# Tuning an antibody Fv against a Flavobacterium toxin

The target is a type II toxin-antitoxin system RelE/ParE family toxin from an unclassified Flavobacterium.

Target sequence: MRYKSFIENLAKEDLREAVKWYDLQQIGLGKKFLATVKKTINQLKSYPDIAQIRYYEVHTAVMEVYPYLIHYYVDPAIKTIIIIGILHTSRDTSIWDKRK

Starting Fv, numbered sequentially along each chain: VH: EVKLHQSGAELVNPGASVKISCKAPGYALRRQTIEWVKQRPGHGLEWIGEILALYGKTNYNEKFKDKATFTADTSSNTAYMQLSSLTSDDSAVYYCAKTPGVYWGQGTTVTVSS VL: DIELTQSPSSMYASLGERVTITCKASQDIDDELNWFQQKPGKSPKTLIYHADSLLDGVPSRFSGSGSGQDYSLIISSLEFEDMGIYYCLQLHKVPLTFGGGTKLELK

A model of the two together, with the target as the first chain:
Amino acid sequence: MRYKSFIENLAKEDLREAVKWYDLQQIGLGKKFLATVKKTINQLKSYPDIAQIRYYEVHTAVMEVYPYLIHYYVDPAIKTIIIIGILHTSRDTSIWDKRK
Amino acid sequence: EVKLHQSGAELVNPGASVKISCKAPGYALRRQTIEWVKQRPGHGLEWIGEILALYGKTNYNEKFKDKATFTADTSSNTAYMQLSSLTSDDSAVYYCAKTPGVYWGQGTTVTVSS
Amino acid sequence: DIELTQSPSSMYASLGERVTITCKASQDIDDELNWFQQKPGKSPKTLIYHADSLLDGVPSRFSGSGSGQDYSLIISSLEFEDMGIYYCLQLHKVPLTFGGGTKLELK
């Protein structure tokens, strides 16, 4: 069953920051990054539970090529994946370490 | 399925502060973004801002950035909005809602005495 | 800021009538639009999220349609309990913004 996706505004900010950073490295690289985000999200819409659950039922999906994770949870009541973060893998660990 | 429960009505003096709570069941607050909304007759509905406690992130409507402060206590699954330097313009019903705007709290009426 | 223009601002309709309420955004909002109902003295109740997704517990007579800048809420056969004020809400870009509302009254 194919789900809808919703990118929260704070995750849209993550995306804008990453796209800007990649464009500063090479013109057009931000667009390639964005295309990979869209590809990953599109795959998750068909397989919402495929990515590993890390914390509080939050899944992390690995992006191809780029060292970023898409953090999301699944809301079956509204058949939607909710993207709450698009974060560089180096920042991922600090988020989980606050659980105690 | 997430139900949001807000604190009760407040009658407060001008210049004071008030803190409104919004409780979510289970661990839902730890992964979900809470929106705060103001409703007054004649001014419609206004978005104050949002908080995602899991990542320590907030986003404020510029109109309210000097008025509202969001915090959260994930151990009690409660989000808070503090309103400071209250005036009669702050008299309203305040709602919390879960992103993507699916479930609403019951509302908290704040009345600033003149 | 994204402006949402609802039409009509108020209307009367008969039981069993098909009701259509529209919401026009000032720019493309990529289907990130919700519809909610509010009765006097009550909190909002979301009916439709993401343009066309009906929430659990909302009667199937409610539906949403549209894309881009133009969205509609449809009640296929009006019932007495459907009286109230209907609002659209865009979640595409901050600040989140609301339509002006449509008051639906029984004829």
């Amino acid at each position: 069953m194919r789900y809808k996706s919703f990118i929260e505004n704070l995750a849209k900010e993550d995306l804008r920051e990453a796209v800007k950073w990649y464009d500063l490295q090479q013109i057009g690289l931000g667009k390639k990054f964005l295309a990979t985000v869209k590809k990953t999200i599109n795959q998750l819409k068909s397989y919402p539970d495929i990515a590993q659950i890390r914390y509080y039922e939050v899944h992390t999906a690995v992006m191809e090529v780029y060292p970023y994770l898409i953090h999301y949870y699944v809301d079956p009541a509204i058949k939607t994946i909710i993207i709450i973060g698009i974060l560089h893998t180096s920042r991922d660990t600090s988020i989980w370490d606050k659980r105690k | 399925e997430v139900k949001l429960h807000q604190s009760g009505a407040e009658l407060v003096n001008p210049g004071a502060s008030v803190k409104i709570s919004c409780k979510a069941p289970g661990y839902a607050l730890r992964r979900q973004t809470i929106e705060w909304v103001k409703q007054r007759p004649g001014h419609g509905l206004e978005w104050i801002g949002e908080i995602l406690a899991l990542y320590g992130k907030t986003n404020y409507n510029e109109k309210f950035k000097d008025k509202a402060t969001f915090t959260a206590d994930t151990s009690s699954n409660t989000a808070y909005m503090q309103l400071s330097s209250l005036t009669s313009d702050d008299s309203a019903v305040y709602y919390c809602a879960k992103t993507p705007g699916v479930y609403w709290g019951q509302g908290t009426t704040v009345t600033v005495s003149s | 800021d994204i402006e949402l223009t609802q039409s009509p601002s108020s209307m009367y309709a008969s039981l069993g009538e098909r009701v259509t309420i529209t919401c026009k955004a000032s720019q493309d909002i990529d289907d990130e639009l919700n519809w909610f109902q509010q009765k006097p003295g009550k909190s909002p109740k979301t009916l439709i999220y993401h343009a066309d997704s009906l929430l659990d517990g909302v009667p199937s007579r409610f539906s949403g349609s549209g894309s881009g800048q133009d969205y509609s809420l449809i009640i296929s056969s009006l019932e007495f309990e459907d009286m109230g004020i209907y609002y659209c809400l865009q979640l595409h870009k901050v600040p989140l913004t609301f339509g002006g509302g449509t008051k639906l009254e029984l004829k």

All structures and binding outcomes here are computed predictions, and none has been tested in the lab.

## Step 1: VH Y27F and VL D56R

VH Y27, in CDR-H1, rests against target E57, while VL D56 in CDR-L2 only grazes target A77. The score is essentially unchanged, so the starting design remains the parent sequence. Neither new residue holds a steady contact, which suggests that the old contacts contribute little.

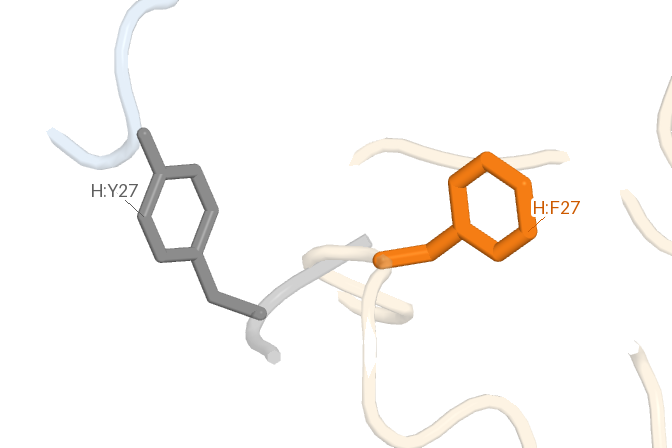
VH Y27F, with the old binder overlaid on the new pose, the old side chain gray and the new one orange; target residues, blue in close-ups, are too distant to appear. Throughout, dashed lines are the polar contacts of just the one model drawn; the text counts only contacts that most of the models share.

## Step 2: VH R31F and VL Y49R/D52E/L96V

VH R31 forms a salt bridge with target E57 and leans on Y73. Framework residue VL Y49 hydrogen bonds to target T80 and the I78 backbone, VL D52 pairs with target K4, and VL L96 skims N9.

The variant ties with the parent sequence and is dropped. VH F31 spreads over target Y56, E57, V58 and Y73, perhaps offsetting the lost salt bridge. VL R49 keeps only packing against I78, while VL E52 and V96 behave like their predecessors.

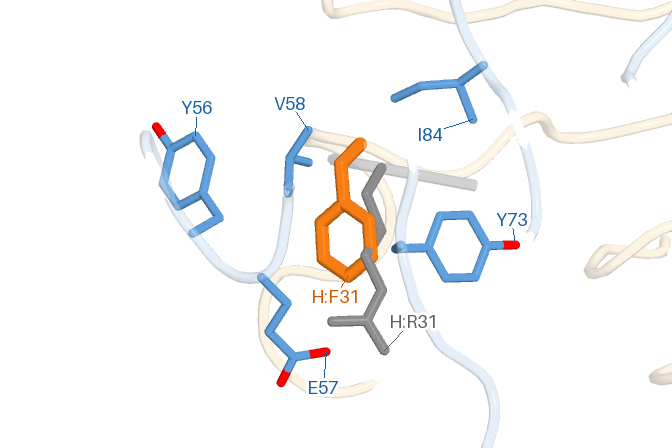
VH R31F beside target Y56, E57, V58, Y73 and I84.

## Step 3: VH R30Y and VL K93N

VH R30 lies against target Y56, and VL K93 hardly reaches target N9. The score stays level, and neither mutation is kept. VH Y30 touches both Y56 and target R99, but VL Y49 loses its hydrogen bonds, so gains and losses may cancel.

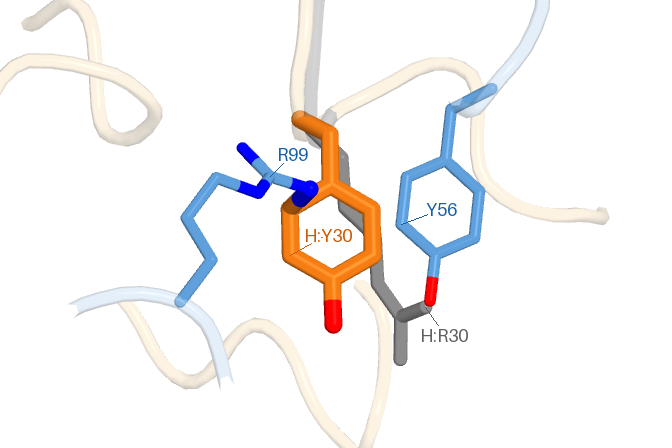
VH R30Y with target Y56 and R99.

## Step 4: VH Q32H/K57R

VH Q32 sits against target Y73. In CDR-H2, VH K57 lies along target L10 and forms a salt bridge with D14.

This pair is superior by the score and becomes the parent sequence. VH H32 adds a hydrogen bond to Y73, and VH R57 keeps the lysine's contacts while bonding to the L10 backbone. Arginine's broad, branched tip can serve several acceptors at once, though either mutation could account for the gain.

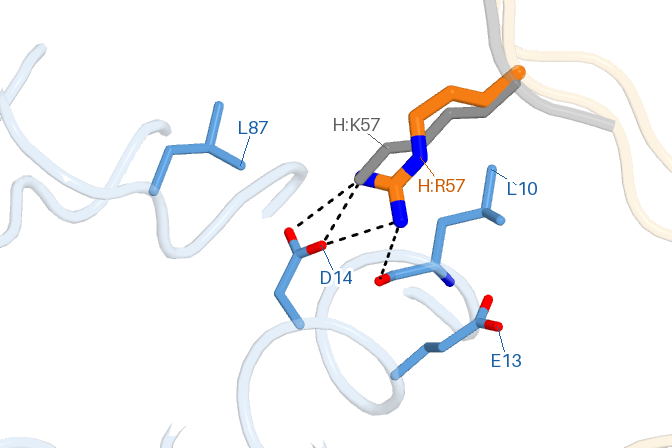
VH K57R among target L10, E13, D14 and L87.

## Step 5: VH T33V/Y55F

VH T33 hydrogen bonds to target E8. VH Y55 hydrogen bonds to target H71 and nestles against H71, I84 and L87.

By the score, the result is superior, and both mutations carry forward. Each gives up a hydroxyl but stays in contact: VH V33 with E8, and VH F55 with the same patch as before. VH R57 also gains a salt bridge to target E13, although VH E35 now sits near the like-charged E8. Burying a hydroxyl costs its bonds to water, so these two may not have been paying their way.

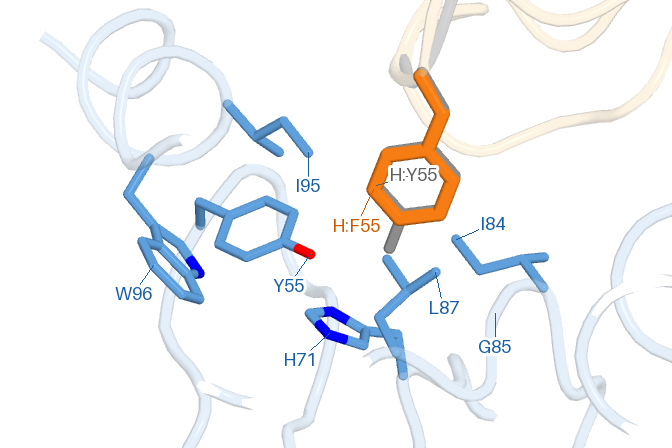
VH Y55F amid target Y55, H71, I84, G85, L87, I95 and W96.

## Step 6: VH T99I and VL Y49R

VH T99, in CDR-H3, hydrogen bonds to target E8. VL Y49 covers target I78 and T80 and hydrogen bonds to the latter.

The variant is inferior by the score and is discarded. VL R49 preserves those contacts, but VH I99 finds no steady partner, and the VH R57 bridge to E13 disappears. Since VL Y49R was part of a tie in step 2, the likelier cause is a nonpolar residue at VH 99 facing a polar surface.

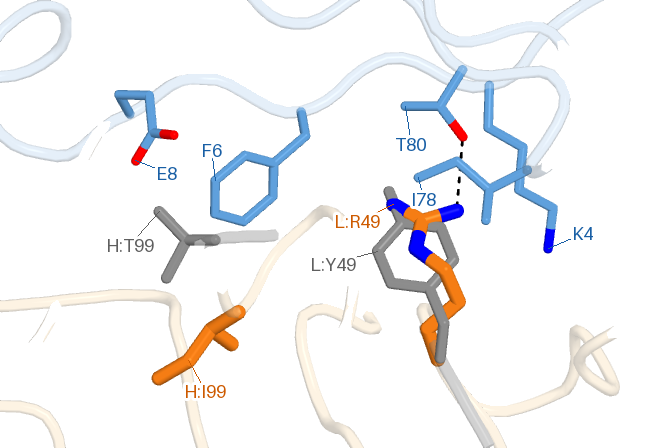
VL Y49R and VH T99I near target K4, F6, E8, I78 and T80.

## Step 7: VH H32Y/F55A

VH H32 currently leans on target Y73, and VH F55 covers target H71, I84 and L87. The score barely moves, so the parent sequence stands. VH Y32 still meets Y73, while VH A55 merely brushes target I95. Losing a whole ring costs surprisingly little, possibly because VH L52 picks up I84 and VH K98 bonds to Y73.

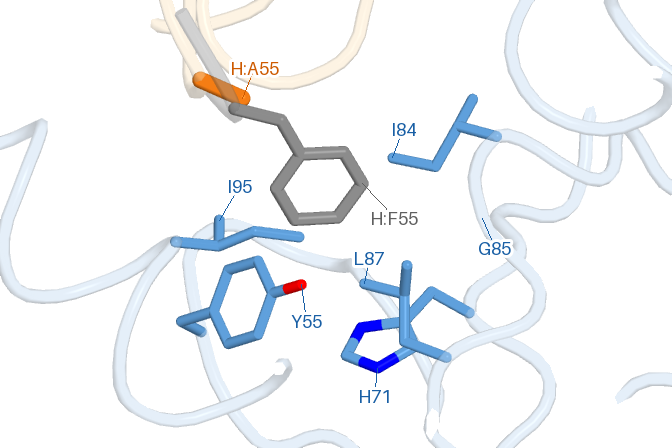
VH F55A with target Y55, H71, I84, G85, L87 and I95.

## Step 8: VH R31G and VL Y49W

VH R31 bridges to target E57, bonds to the Y56 backbone and touches V58 and Y73. VL Y49 still rests on target I78 and T80, with a hydrogen bond to T80.

The two designs score about equally, and the mutations are set aside. VH G31 makes almost no contact, while VL W49 loses the hydrogen bond but extends to target K4. As in step 2, the arginine at VH 31 looks dispensable.

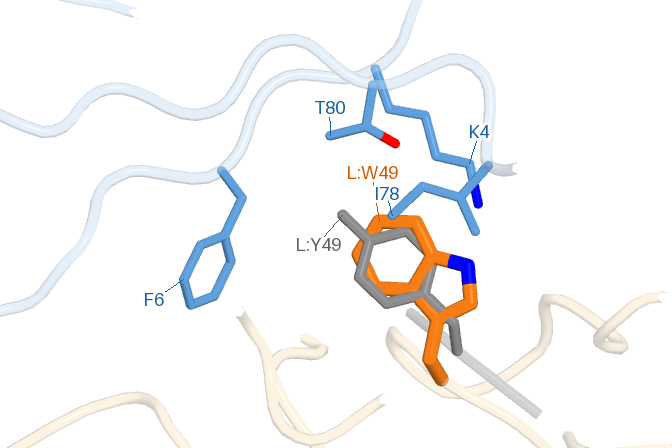
VL Y49W against target K4, F6, I78 and T80.

## Step 9: VH V33T/R57K

Both mutations restore starting residues. VH V33 touches target E8, and VH R57 engages target E13, D14 and the L10 backbone.

The reversion proves inferior by the score, so valine and arginine stay. VH T33 regains its hydrogen bond to E8, but VH K57 retains only L10 packing and the D14 salt bridge. Arginine's wider network is a plausible explanation, though the valine may matter too.

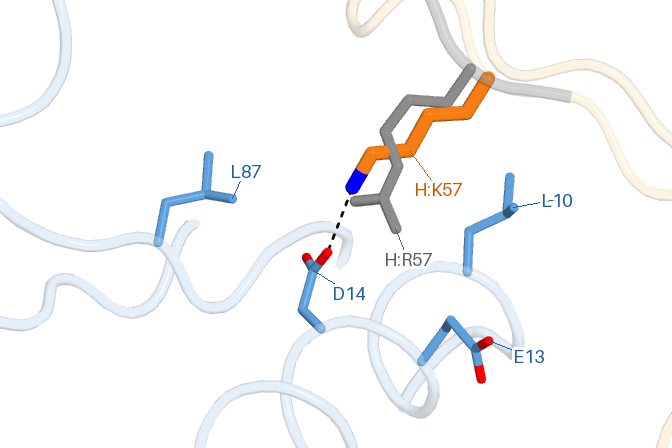
VH R57K next to target L10, E13, D14 and L87.

## Step 10: VH E50P/N59Y

In CDR-H2, VH E50 lies close to the like-charged target E8, while VH N59 touches target L10 and hydrogen bonds to E13.

The score marks this variant as far inferior, and it is rejected. VH P50 contacts L10, VH Y59 scarcely does, and both VH 57 and VH 59 lose their links to E13. Any relief from charge repulsion seems outweighed by that loss, or by proline distorting the strand beneath the loop.

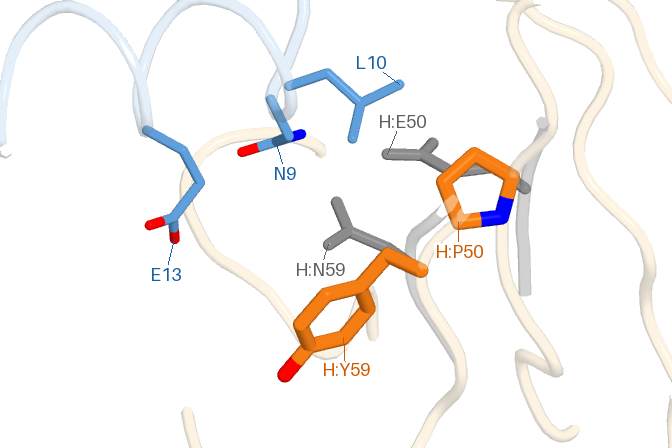
VH N59Y/E50P facing target N9, L10 and E13.

## Step 11: VH E35D/L54D

VH E35 is the other acid near target E8. VH L54, in CDR-H2, lies against target Y55 and Y56.

This design is far inferior by the score, leaving the parent sequence in place. VH D35 makes no steady contact, VH D54 barely meets the target, and neighboring VH F55 slips off H71 and I84. A carboxylate is costly to bury against aromatic rings, which makes VH L54D the main suspect, though it is not tested alone.

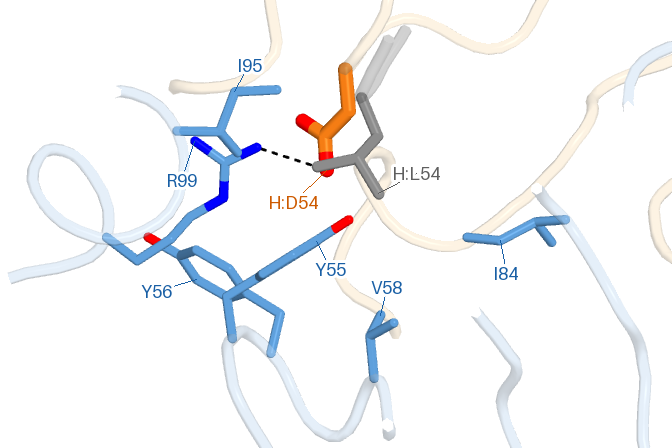
VH L54D with target Y55, Y56, V58, I84, I95 and R99.

## Step 12: VH R30A/R31P

VH R30 touches and hydrogen bonds to target Y56. VH R31 holds the Y56 backbone, bridges to E57 and contacts V58 and Y73.

The pair comes out superior by the score and forms the new parent sequence. VH A28, A30 and P31 all settle against Y56, P31 also meets V58, and VH H32 bonds to E57. Phenylalanine and glycine at VH 31 appeared only in ties, so removing that arginine is probably not enough. Proline may steady the loop, with small side chains allowing a closer fit.

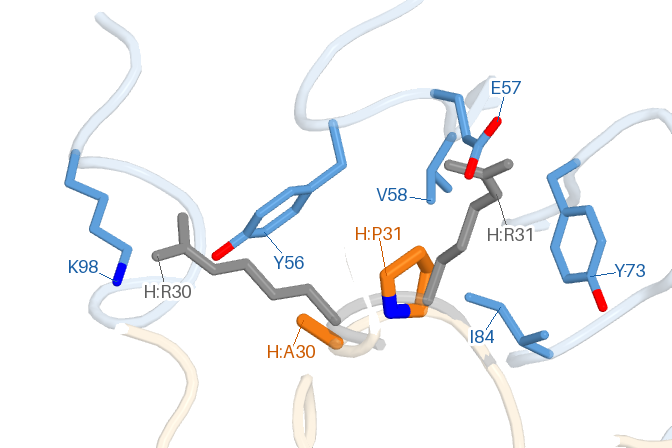
VH R31P/R30A beside target Y56, E57, V58, Y73, I84 and K98.

## Step 13: VH T58R and VL K93S

VH T58 only grazes target L10, as VL K93 does target N9. The score shows no real difference, and neither mutation is adopted. The replacements remain just as peripheral, so these positions probably have little influence.

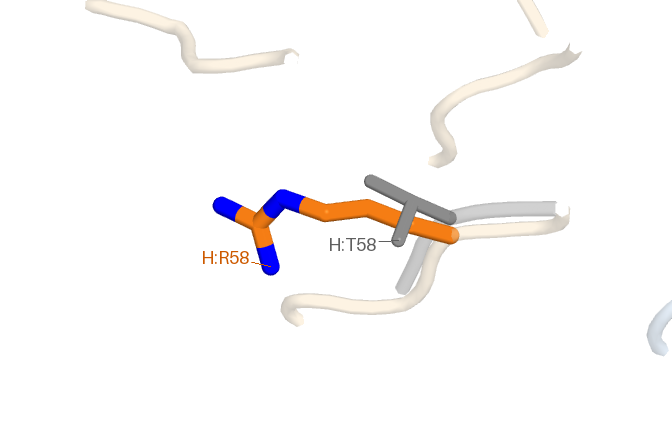
VH T58R, with no target residue near enough to draw.

## Step 14: VH T99N/P100I and VL L55Y/H92Y

VH T99 hydrogen bonds to target E8, and VH P100 rests on target F6 and I82. VL L55 touches target I78, and the backbone of VL H92 bonds to target K12.

Together they are superior by the score, and all four are kept. VH N99 trades E8 for hydrogen bonds to target Y73 and D75, and VH I100 spans F6, I78 and I82. VH Y103 bonds to D75 as VH K98 lets go of it. Both new VL tyrosines keep the earlier contacts, so the gain most likely comes from CDR-H3 matching polar groups with polar and nonpolar with nonpolar.

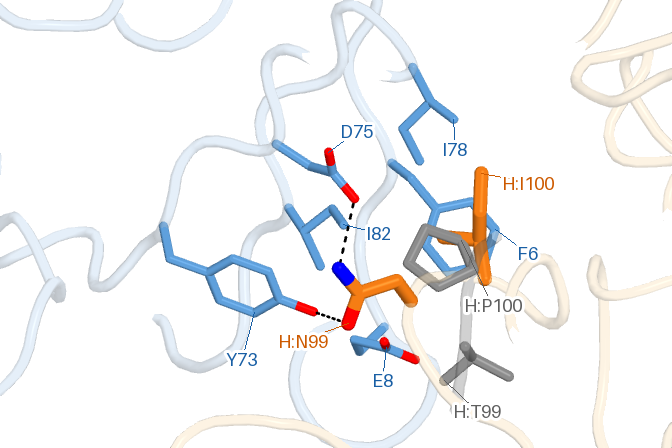
VH P100I/T99N with target F6, E8, Y73, D75, I78 and I82.

## Step 15: VH L52V/N59I

VH L52 and N59 both touch target L10, and N59 also hydrogen bonds to E13. Inferior by the score, this variant is not retained. Both replacements still contact L10, and VH I59 adds target N9, but it cannot bond to E13. That echoes step 10, although the shorter VH V52 could share the blame.

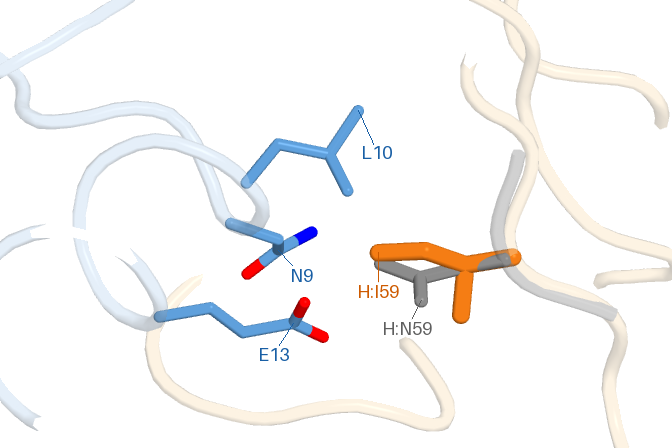
VH N59I near target N9, L10 and E13.

## The resulting design

The best design comes from step 14 and carries VH R30A/R31P/Q32H/T33V/Y55F/K57R/T99N/P100I and VL L55Y/H92Y. It is far superior to the start by the score, and its interface is predicted with confidence.

Final sequence: VH: EVKLHQSGAELVNPGASVKISCKAPGYALAPHVIEWVKQRPGHGLEWIGEILALFGRTNYNEKFKDKATFTADTSSNTAYMQLSSLTSDDSAVYYCAKNIGVYWGQGTTVTVSS VL: DIELTQSPSSMYASLGERVTITCKASQDIDDELNWFQQKPGKSPKTLIYHADSLYDGVPSRFSGSGSGQDYSLIISSLEFEDMGIYYCLQLYKVPLTFGGGTKLELK

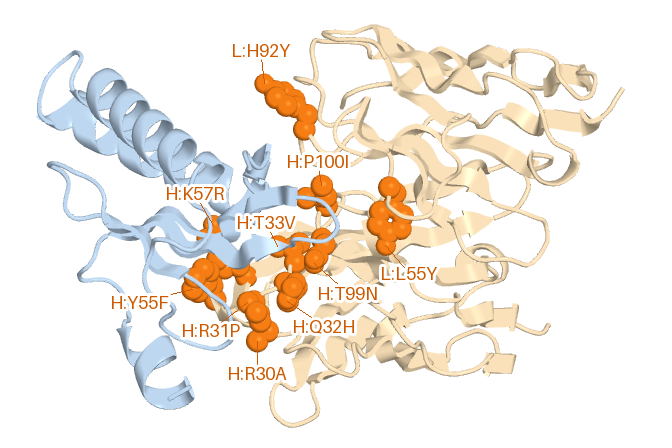
The final complex, with the target pale blue, the binder pale orange and side chains that differ from the start as orange spheres.

## What this target wants

The predictions favor hydrogen-bond donors facing the target's acidic E13 and D14, supplied by VH R57 and N59. They also favor polar partners for target Y73 and D75, here VH H32, N99 and Y103.

Elsewhere, the preferred designs offer close nonpolar packing: compact VH A30 and P31 against target Y56, VH L54 against target Y55 and Y56, VH V33 beside E8, and VH I100 across F6, I78 and I82. VH F55 covers target I84 and L87 but appears replaceable. On the VL side, E32 and D52 pair with target K12 and K4.

The models argue against an acid at VH 54, proline at VH 50, and nonpolar or aromatic replacements for the asparagines at VH 59 and 99. Each of these appears only alongside another mutation, so the individual warnings remain inferences.